Side-chain swaps in a minibinder against a putative acetyltransferase

The target was a putative acetyltransferase from Pseudomonadota.

Target sequence: MIQIRNEIRPIRNEDTETLVAIWLEASQFAHSFLGQERLQLQSEQVRDIYLKQAENWVILENGQPAGFIGLMDQFIGGLFIDTKIHGKGLGRQLLDHALELKKTLSLEVYALNTQAHSFYLRNGFTETARDPQDGEGLPFEVIHMSRDL

Starting binder sequence: MSEEEKVIIVKKRRMEELEKLMKELEKKAEENKGKTEKKQEIVDKSVEMIRLIRKWAEKTYSNGEVPSEMNTNLYKFLVYLLKKLIRELEED

Here is the predicted structure of the unmutated complex.
Amino acid sequence: MIQIRNEIRPIRNEDTETLVAIWLEASQFAHSFLGQERLQLQSEQVRDIYLKQAENWVILENGQPAGFIGLMDQFIGGLFIDTKIHGKGLGRQLLDHALELKKTLSLEVYALNTQAHSFYLRNGFTETARDPQDGEGLPFEVIHMSRDL
Amino acid sequence: MSEEEKVIIVKKRRMEELEKLMKELEKKAEENKGKTEKKQEIVDKSVEMIRLIRKWAEKTYSNGEVPSEMNTNLYKFLVYLLKKLIRELEED
């Protein structure tokens, strides 16, 4: 069986605008209620702070950035894949890379985000806890998940 | 209390926590100014980070509105980053 492997490497400065665009497109589908002004402000924080300071790994498709995973030690701060690229397993490849590097991964996902929750379950994560409230005290259930190598 | 009021209270608490961490980081950066090239690099990064976070926060204080929504993961990252910088200035 031929296994397709995309290159994964640390973020470079020249990746920045492409990764911000990937983040923004993914966020517009998930957070359309925020409006463009709020998403633009968040994208500036992603550009100026998150992409520069977090540990970011970039996956390439045909030599171009196609997604990234941001890590805070073993915690996944974000995982974003170019919405126009399908069926390539890019998210799984980034998770596998991060797991090999960190040996254990953890994350939080809203129970209402069933697509993301299912994605992590299919990729070997298990639930470790549920909180009936989010970190802001609102009644949005948060699922804590982890995966060990 | 309405859901909107709860969100405003949480955003204020988050800004208060960030401000406490930034004040601590400012103190550590001043204490480490010029000690070594490594420490000075961390001092410079700390000063720039504080400037960026405060620039973002100015919109709340200038127009009297709660700041643009900061998602939970970005807030967690800012707390993590500030604490990490404080620890790095404390290390020998």

All structures and binding effects described here were predicted by computer, not measured in a laboratory.

1. The first trial made two swaps in the starting binder, W56Y/Y80W. Trp56, in helix 2, had rested on the target's Gln45, while Tyr80, in helix 3, had touched the target's Met72 and hydrogen-bonded to its Asp73. With both introduced, predicted affinity rose, and this design became the current lead. The binder shifted, and Tyr56 lay against target Glu44, Gln45 and Ile49, with a hydrogen bond to Asp48. Trp80 kept the Met72 contact and the Asp73 bond. Broader contact may have helped, but neither swap could be credited alone.

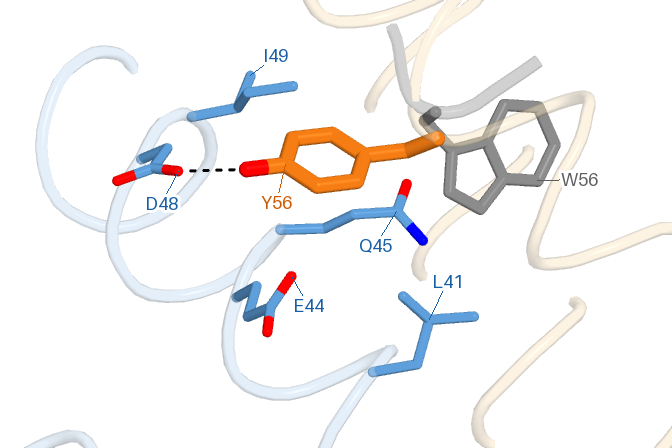
W56Y beside target Glu44, Gln45, Asp48 and Ile49, with the old side chain in gray, the new one in orange and target residues in blue. The close-ups each come from a single predicted structure, whose polar contacts are dashed; only those that persist from model to model count as bonds in the text.

2. M49V replaced a helix 2 methionine that leaned on the target's Gln53. Predicted affinity worsened, and the swap was dropped. Val49 found no lasting partner, the binder moved, and its Tyr56 lost the bond to target Asp48. The shorter, branched valine probably could not span the gap.

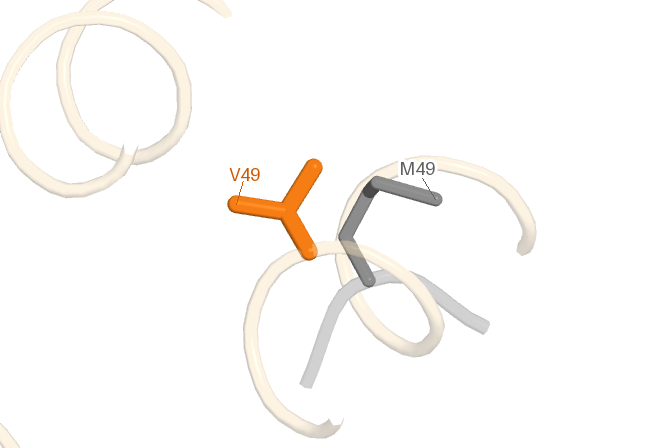
M49V, with the old binder overlaid on the new pose and no target residue near enough to draw.

3. I53Y changed a helix 2 isoleucine that only grazed the target's Ile49. Introducing it decreased the computed affinity, so the current lead stood. Tyr53 made no stable target contact, and the binder's Met49 slid from target Gln53 to Ile49. The ring may have disturbed its neighbour while adding nothing itself.

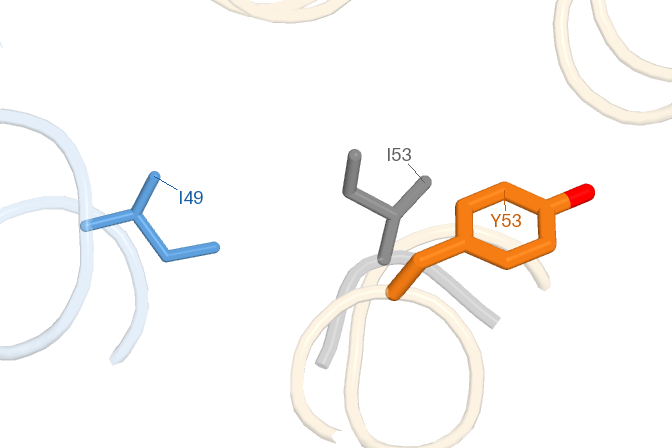
I53Y beside target Ile49.

4. L78Y altered a helix 3 leucine that sat against the target's Ile49. The model said this greatly strengthened the interface, and the variant became the current lead. Tyr78 stayed on Ile49 and added a hydrogen bond to target Gln45, while the binder's Tyr56 reached target Leu41. Tyrosine likely suited this spot because it offered a ring to the nonpolar partner and a hydroxyl to the polar one.

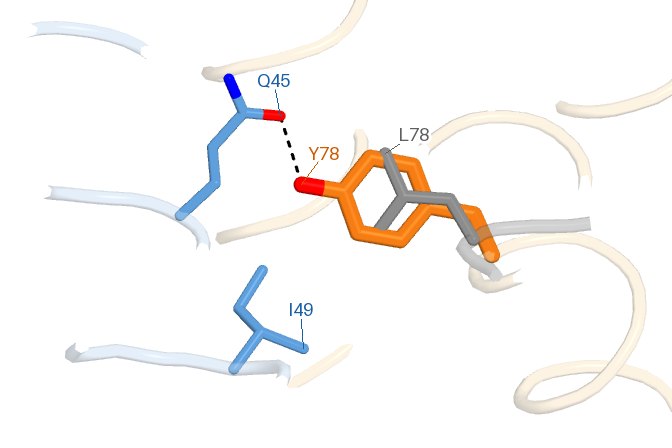
L78Y with target Gln45 and Ile49.

5. Y56Q/L74K changed helices 2 and 3 together. Tyr56 had covered the target's Leu41, Glu44, Gln45, Asp48 and Ile49, and Leu74 had touched its Gln42 and Gln45. With the pair introduced, predicted affinity fell sharply, and neither swap was kept. Gln56 retained only Gln45, Lys74 scarcely reached that residue, and the binder's Tyr78 lost its hydrogen bond to it. Placing a charge where leucine had packed was a plausible cause, though this trial could not separate the swaps.

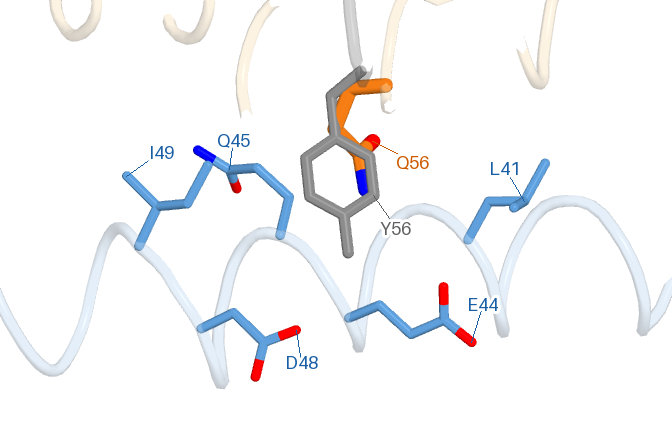
Y56Q with target Leu41, Glu44, Gln45, Asp48 and Ile49.

6. E65R reversed the charge of a binder loop residue that formed a salt bridge with the target's Arg38. Modelled affinity worsened, so Glu65 stayed. Arg65 merely brushed target Glu37, and the binder's Glu69 and Met70 lost their packing against target Tyr110 and Gln42, respectively. Trading attraction to Arg38 for repulsion was the likely cost.

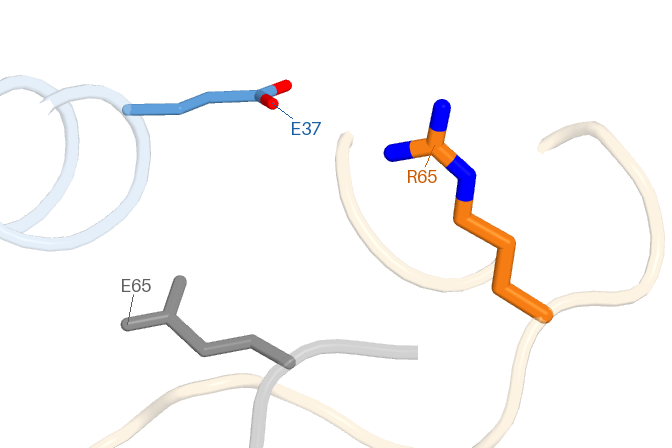
E65R near target Glu37, with the old binder overlaid on the new pose.

7. M70L exchanged a helix 3 methionine that lay against the target's Trp23 and Gln42. Introducing it left predicted affinity essentially unchanged, and the current lead kept methionine. Leu70 held both partners and also reached target His31 and Leu34. One nonpolar side chain apparently stood in for the other, with no clear return on the added contacts.

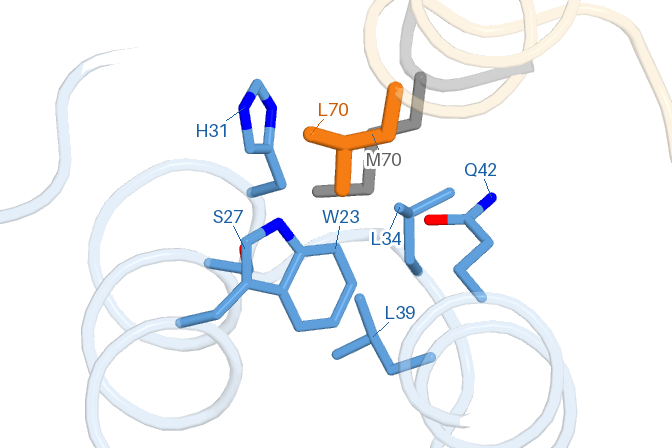
M70L among target Trp23, His31, Leu34 and Gln42.

8. W80Q replaced the helix 3 tryptophan that rested on the target's Met72 and hydrogen-bonded to its Asp73. According to the model, the interface weakened severely, and the swap was set aside. Gln80 still touched Met72 but lost the bond. The binder shifted, pulling its Met70 off target Gln42 and its Leu74 off target Gln45. A large ring with a hydrogen-bond donor probably helped seat the whole helix.

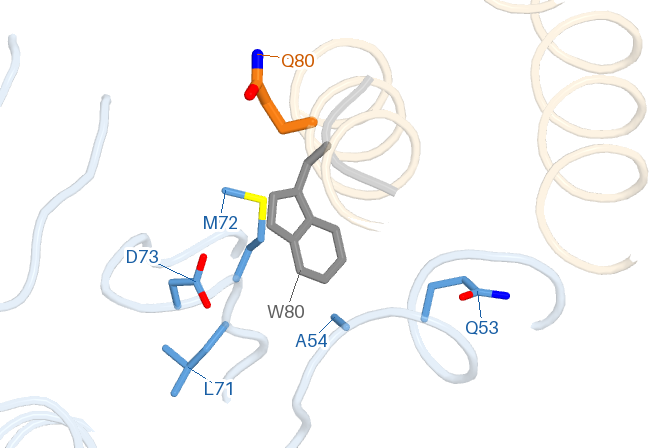
W80Q with target Gln53, Ala54, Met72 and Asp73.

9. L52Y changed a helix 2 leucine in contact with the target's Ile49. With tyrosine introduced, computed affinity fell steeply, so Leu52 remained. Tyr52 touched target Gln45, Asp48 and Ile49 and hydrogen-bonded to Asp48. However, the binder moved, and its Tyr56 lost its own Asp48 bond along with contacts to target Leu41 and Glu44. The extra bulk seemed to win local contacts at the expense of the overall fit.

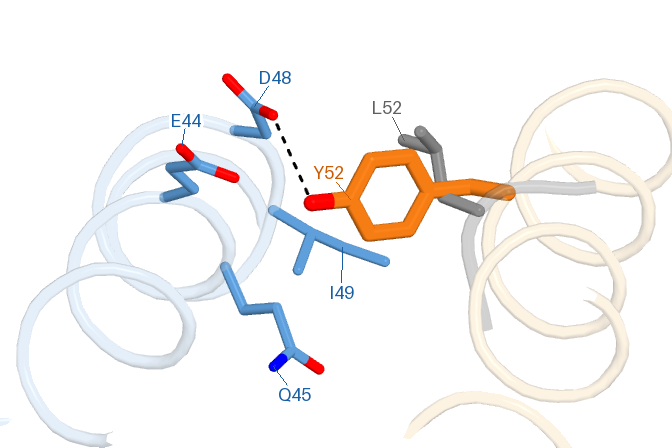
L52Y with target Glu44, Gln45, Asp48 and Ile49.

10. F77I replaced a helix 3 phenylalanine nestled among the target's Ile49, Tyr50, Gln53, Ala54 and Met72. Predicted affinity worsened greatly, and the current lead was retained. Ile77 reached only Tyr50 and Met72. Being short and branched near the backbone, isoleucine probably could not fill this largely nonpolar pocket.

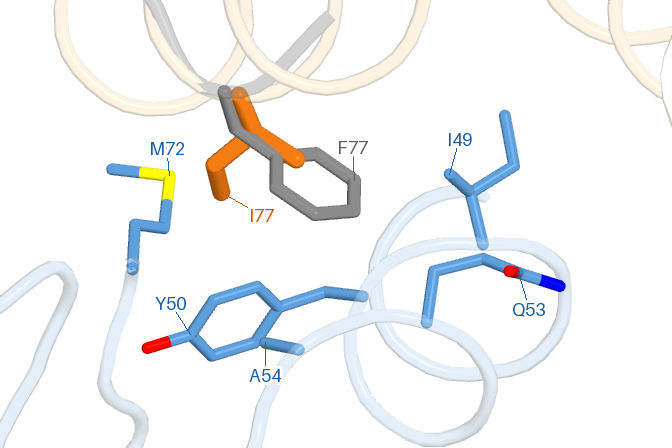
F77I among target Ile49, Tyr50, Gln53, Ala54 and Met72.

11. N71D put a negative charge on a helix 3 position that had made only glancing contact with the target's Gln42. Introducing it increased the modelled affinity, and this design became the current lead. Asp71 formed a salt bridge with target Arg38 and a hydrogen bond with Gln42. Farther away, the binder's Arg14 gained a salt bridge to target Asp134. Since aspartate and asparagine are nearly the same size, charge was the likely source of the gain.

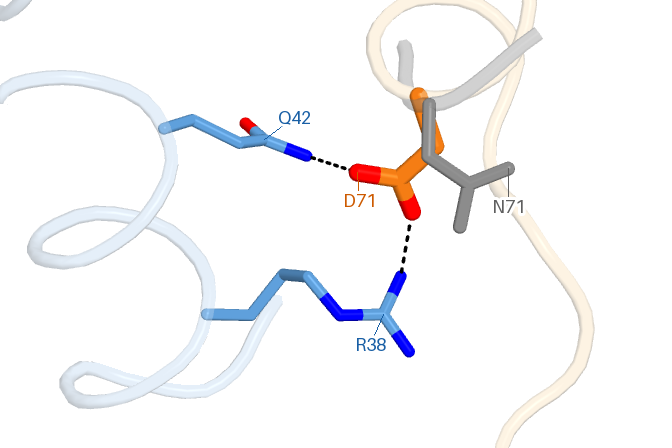
N71D with target Arg38 and Gln42.

12. F77M returned to the binder phenylalanine enclosed by the target's Ile49, Tyr50, Gln53, Ala54 and Met72. The model said the interface stayed about as strong, and Phe77 was kept. Met77 touched Ile49, Tyr50 and Met72, while the binder's Trp80 picked up Gln53 and Ala54. Unlike isoleucine, the longer, flexible methionine apparently covered enough of the pocket, with some help from its neighbour.

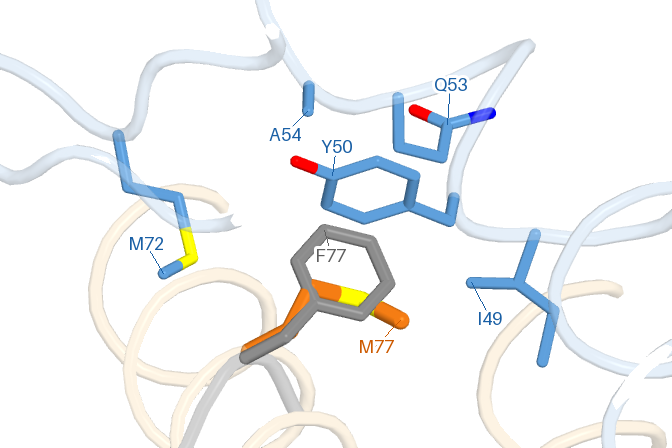
F77M among target Ile49, Tyr50, Gln53, Ala54 and Met72.

13. K45N shortened a helix 2 lysine that lay against the target's Gln53. With it introduced, predicted affinity held roughly steady, and the swap was not carried forward. Asn45 hydrogen-bonded to the same glutamine, so one modest interaction seemed to replace another.

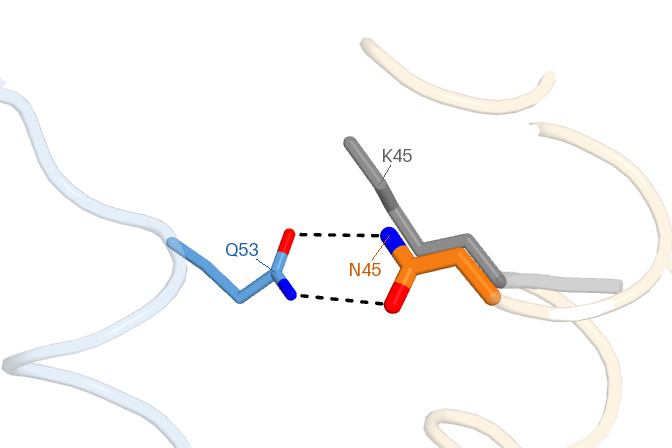
K45N beside target Gln53.

14. Y56N removed the helix 2 ring that touched the target's Leu41, Glu44, Gln45 and Ile49 and hydrogen-bonded to its Asp48. Computed affinity was more or less maintained, and the current lead stood. Asn56 contacted only Gln45, so the tyrosine's broad footprint apparently mattered less than it looked. This cast suspicion on L74K in trial 5, although that trial had used glutamine at position 56 and a binder without Asp71.

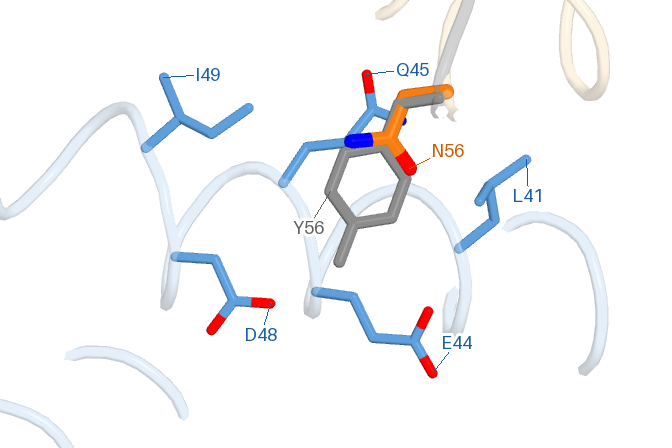
Y56N with target Leu41, Glu44, Gln45, Asp48 and Ile49.

15. M70H placed a polar ring where the binder's methionine met the target's Trp23 and Gln42. Introducing it left expected affinity about the same, and Met70 stayed. His70 preserved both contacts, touched the target's Phe80 and hydrogen-bonded to its Ser27. As with leucine, covering Trp23 and Gln42 seemed sufficient.

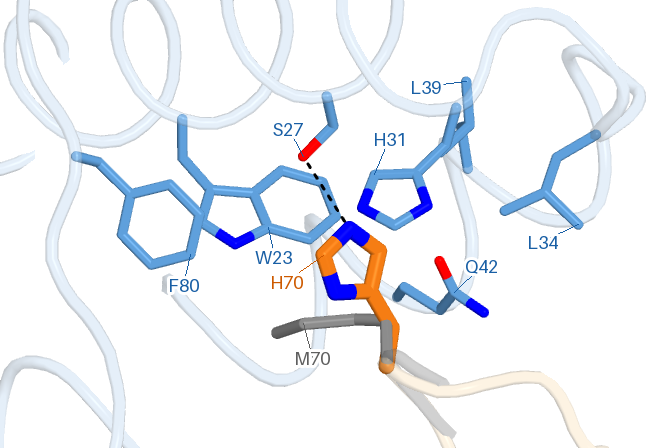
M70H among target Trp23, Ser27, Gln42 and Phe80.

16. Y56K put lysine in place of the binder tyrosine that lay along the target helix from Leu41 to Ile49. In the model, interface strength remained about the same, and the swap was not adopted. Lys56 touched target Gln45 and formed a salt bridge with Glu44. That bridge may have offset lost packing, but asparagine had managed without it, so a tolerant position was the simpler reading.

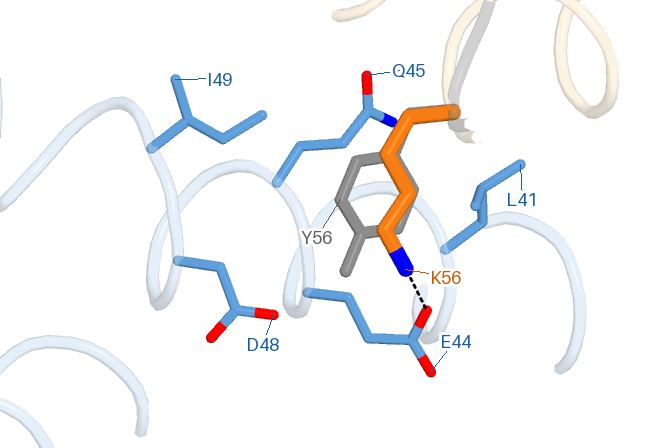
Y56K with target Leu41, Glu44, Gln45, Asp48 and Ile49.

17. R14D reversed the charge of a helix 1 arginine that paired with the target's Asp134 and rested on its Glu136. With aspartate introduced, predicted affinity fell, and Arg14 was retained. Asp14 had no persistent target contact, and the binder's Val10 came away from target Gly137. The acidic loop probably repelled the new carboxylate, and a fresh salt bridge from binder Arg13 to Glu136 did not appear to compensate.

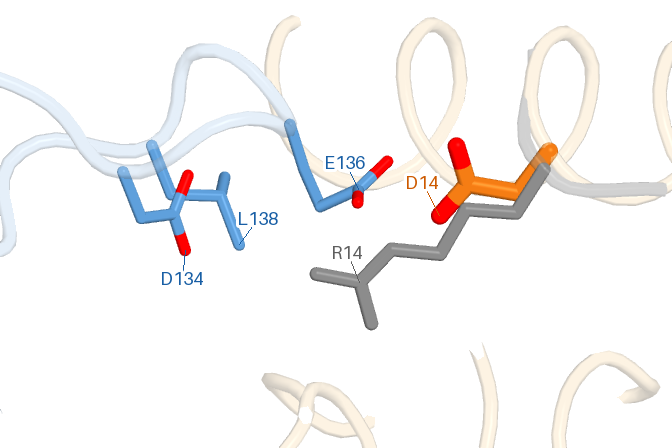
R14D near target Asp134, Glu136 and Leu138.

18. Y78G removed the helix 3 side chain that hydrogen-bonded to the target's Gln45 and pressed against its Ile49. Modelled affinity worsened drastically, and the swap was discarded. Gly78 lost the bond and hardly reached Ile49, while the binder's Arg14 and Thr72 lost their links to target Asp134 and Tyr110, respectively. The missing side chain probably left a gap, and glycine may also have loosened the helix.

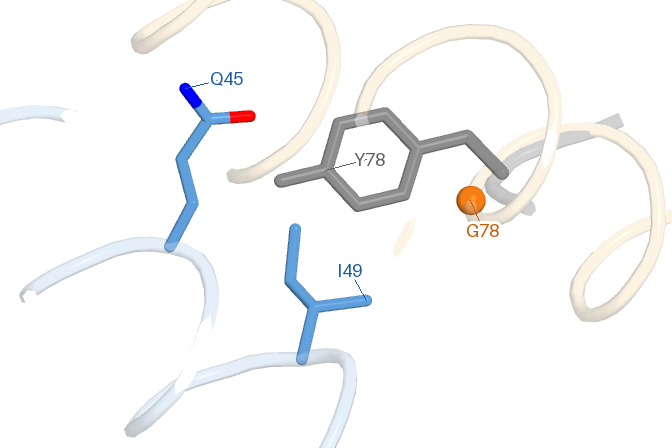
Y78G with target Gln45 and Ile49.

The best design overall was the one from trial 11. It carried W56Y/N71D/L78Y/Y80W and was predicted to bind far better than the starting binder.

Final binder sequence: MSEEEKVIIVKKRRMEELEKLMKELEKKAEENKGKTEKKQEIVDKSVEMIRLIRKYAEKTYSNGEVPSEMDTNLYKFYVWLLKKLIRELEED

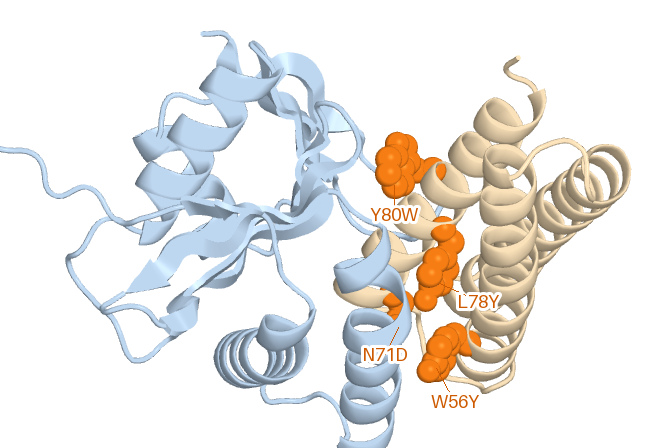
The whole final complex, with the target in pale blue, the binder in pale orange and side chains that differ from the start as orange spheres.

Against this target, the predictions favored a binder anchored by large side chains on helix 3. Position 77 needed a nonpolar group with reach, phenylalanine or methionine, for the pocket around target Ile49, Tyr50 and Met72. Positions 78 and 80 did best with rings that could also hydrogen-bond: tyrosine facing target Gln45 and Ile49, and tryptophan facing target Met72 and Asp73. Around that core, the predictions favored complementary charges, with the binder's Glu65 and Asp71 beside target Arg38 and its Arg14 beside the acidic loop bearing target Asp134 and Glu136.

Binder positions 45, 56 and 70 tolerated the single swaps tried, and added contacts there brought no clear predicted gain. The predictions argued against reversing the charge at binder positions 14 or 65, shortening Met49 to valine, crowding positions 52 or 53 with tyrosine, and cutting the anchors at 77, 78 and 80 down to isoleucine, glycine and glutamine, respectively. Less certainly, they favored keeping position 74 nonpolar.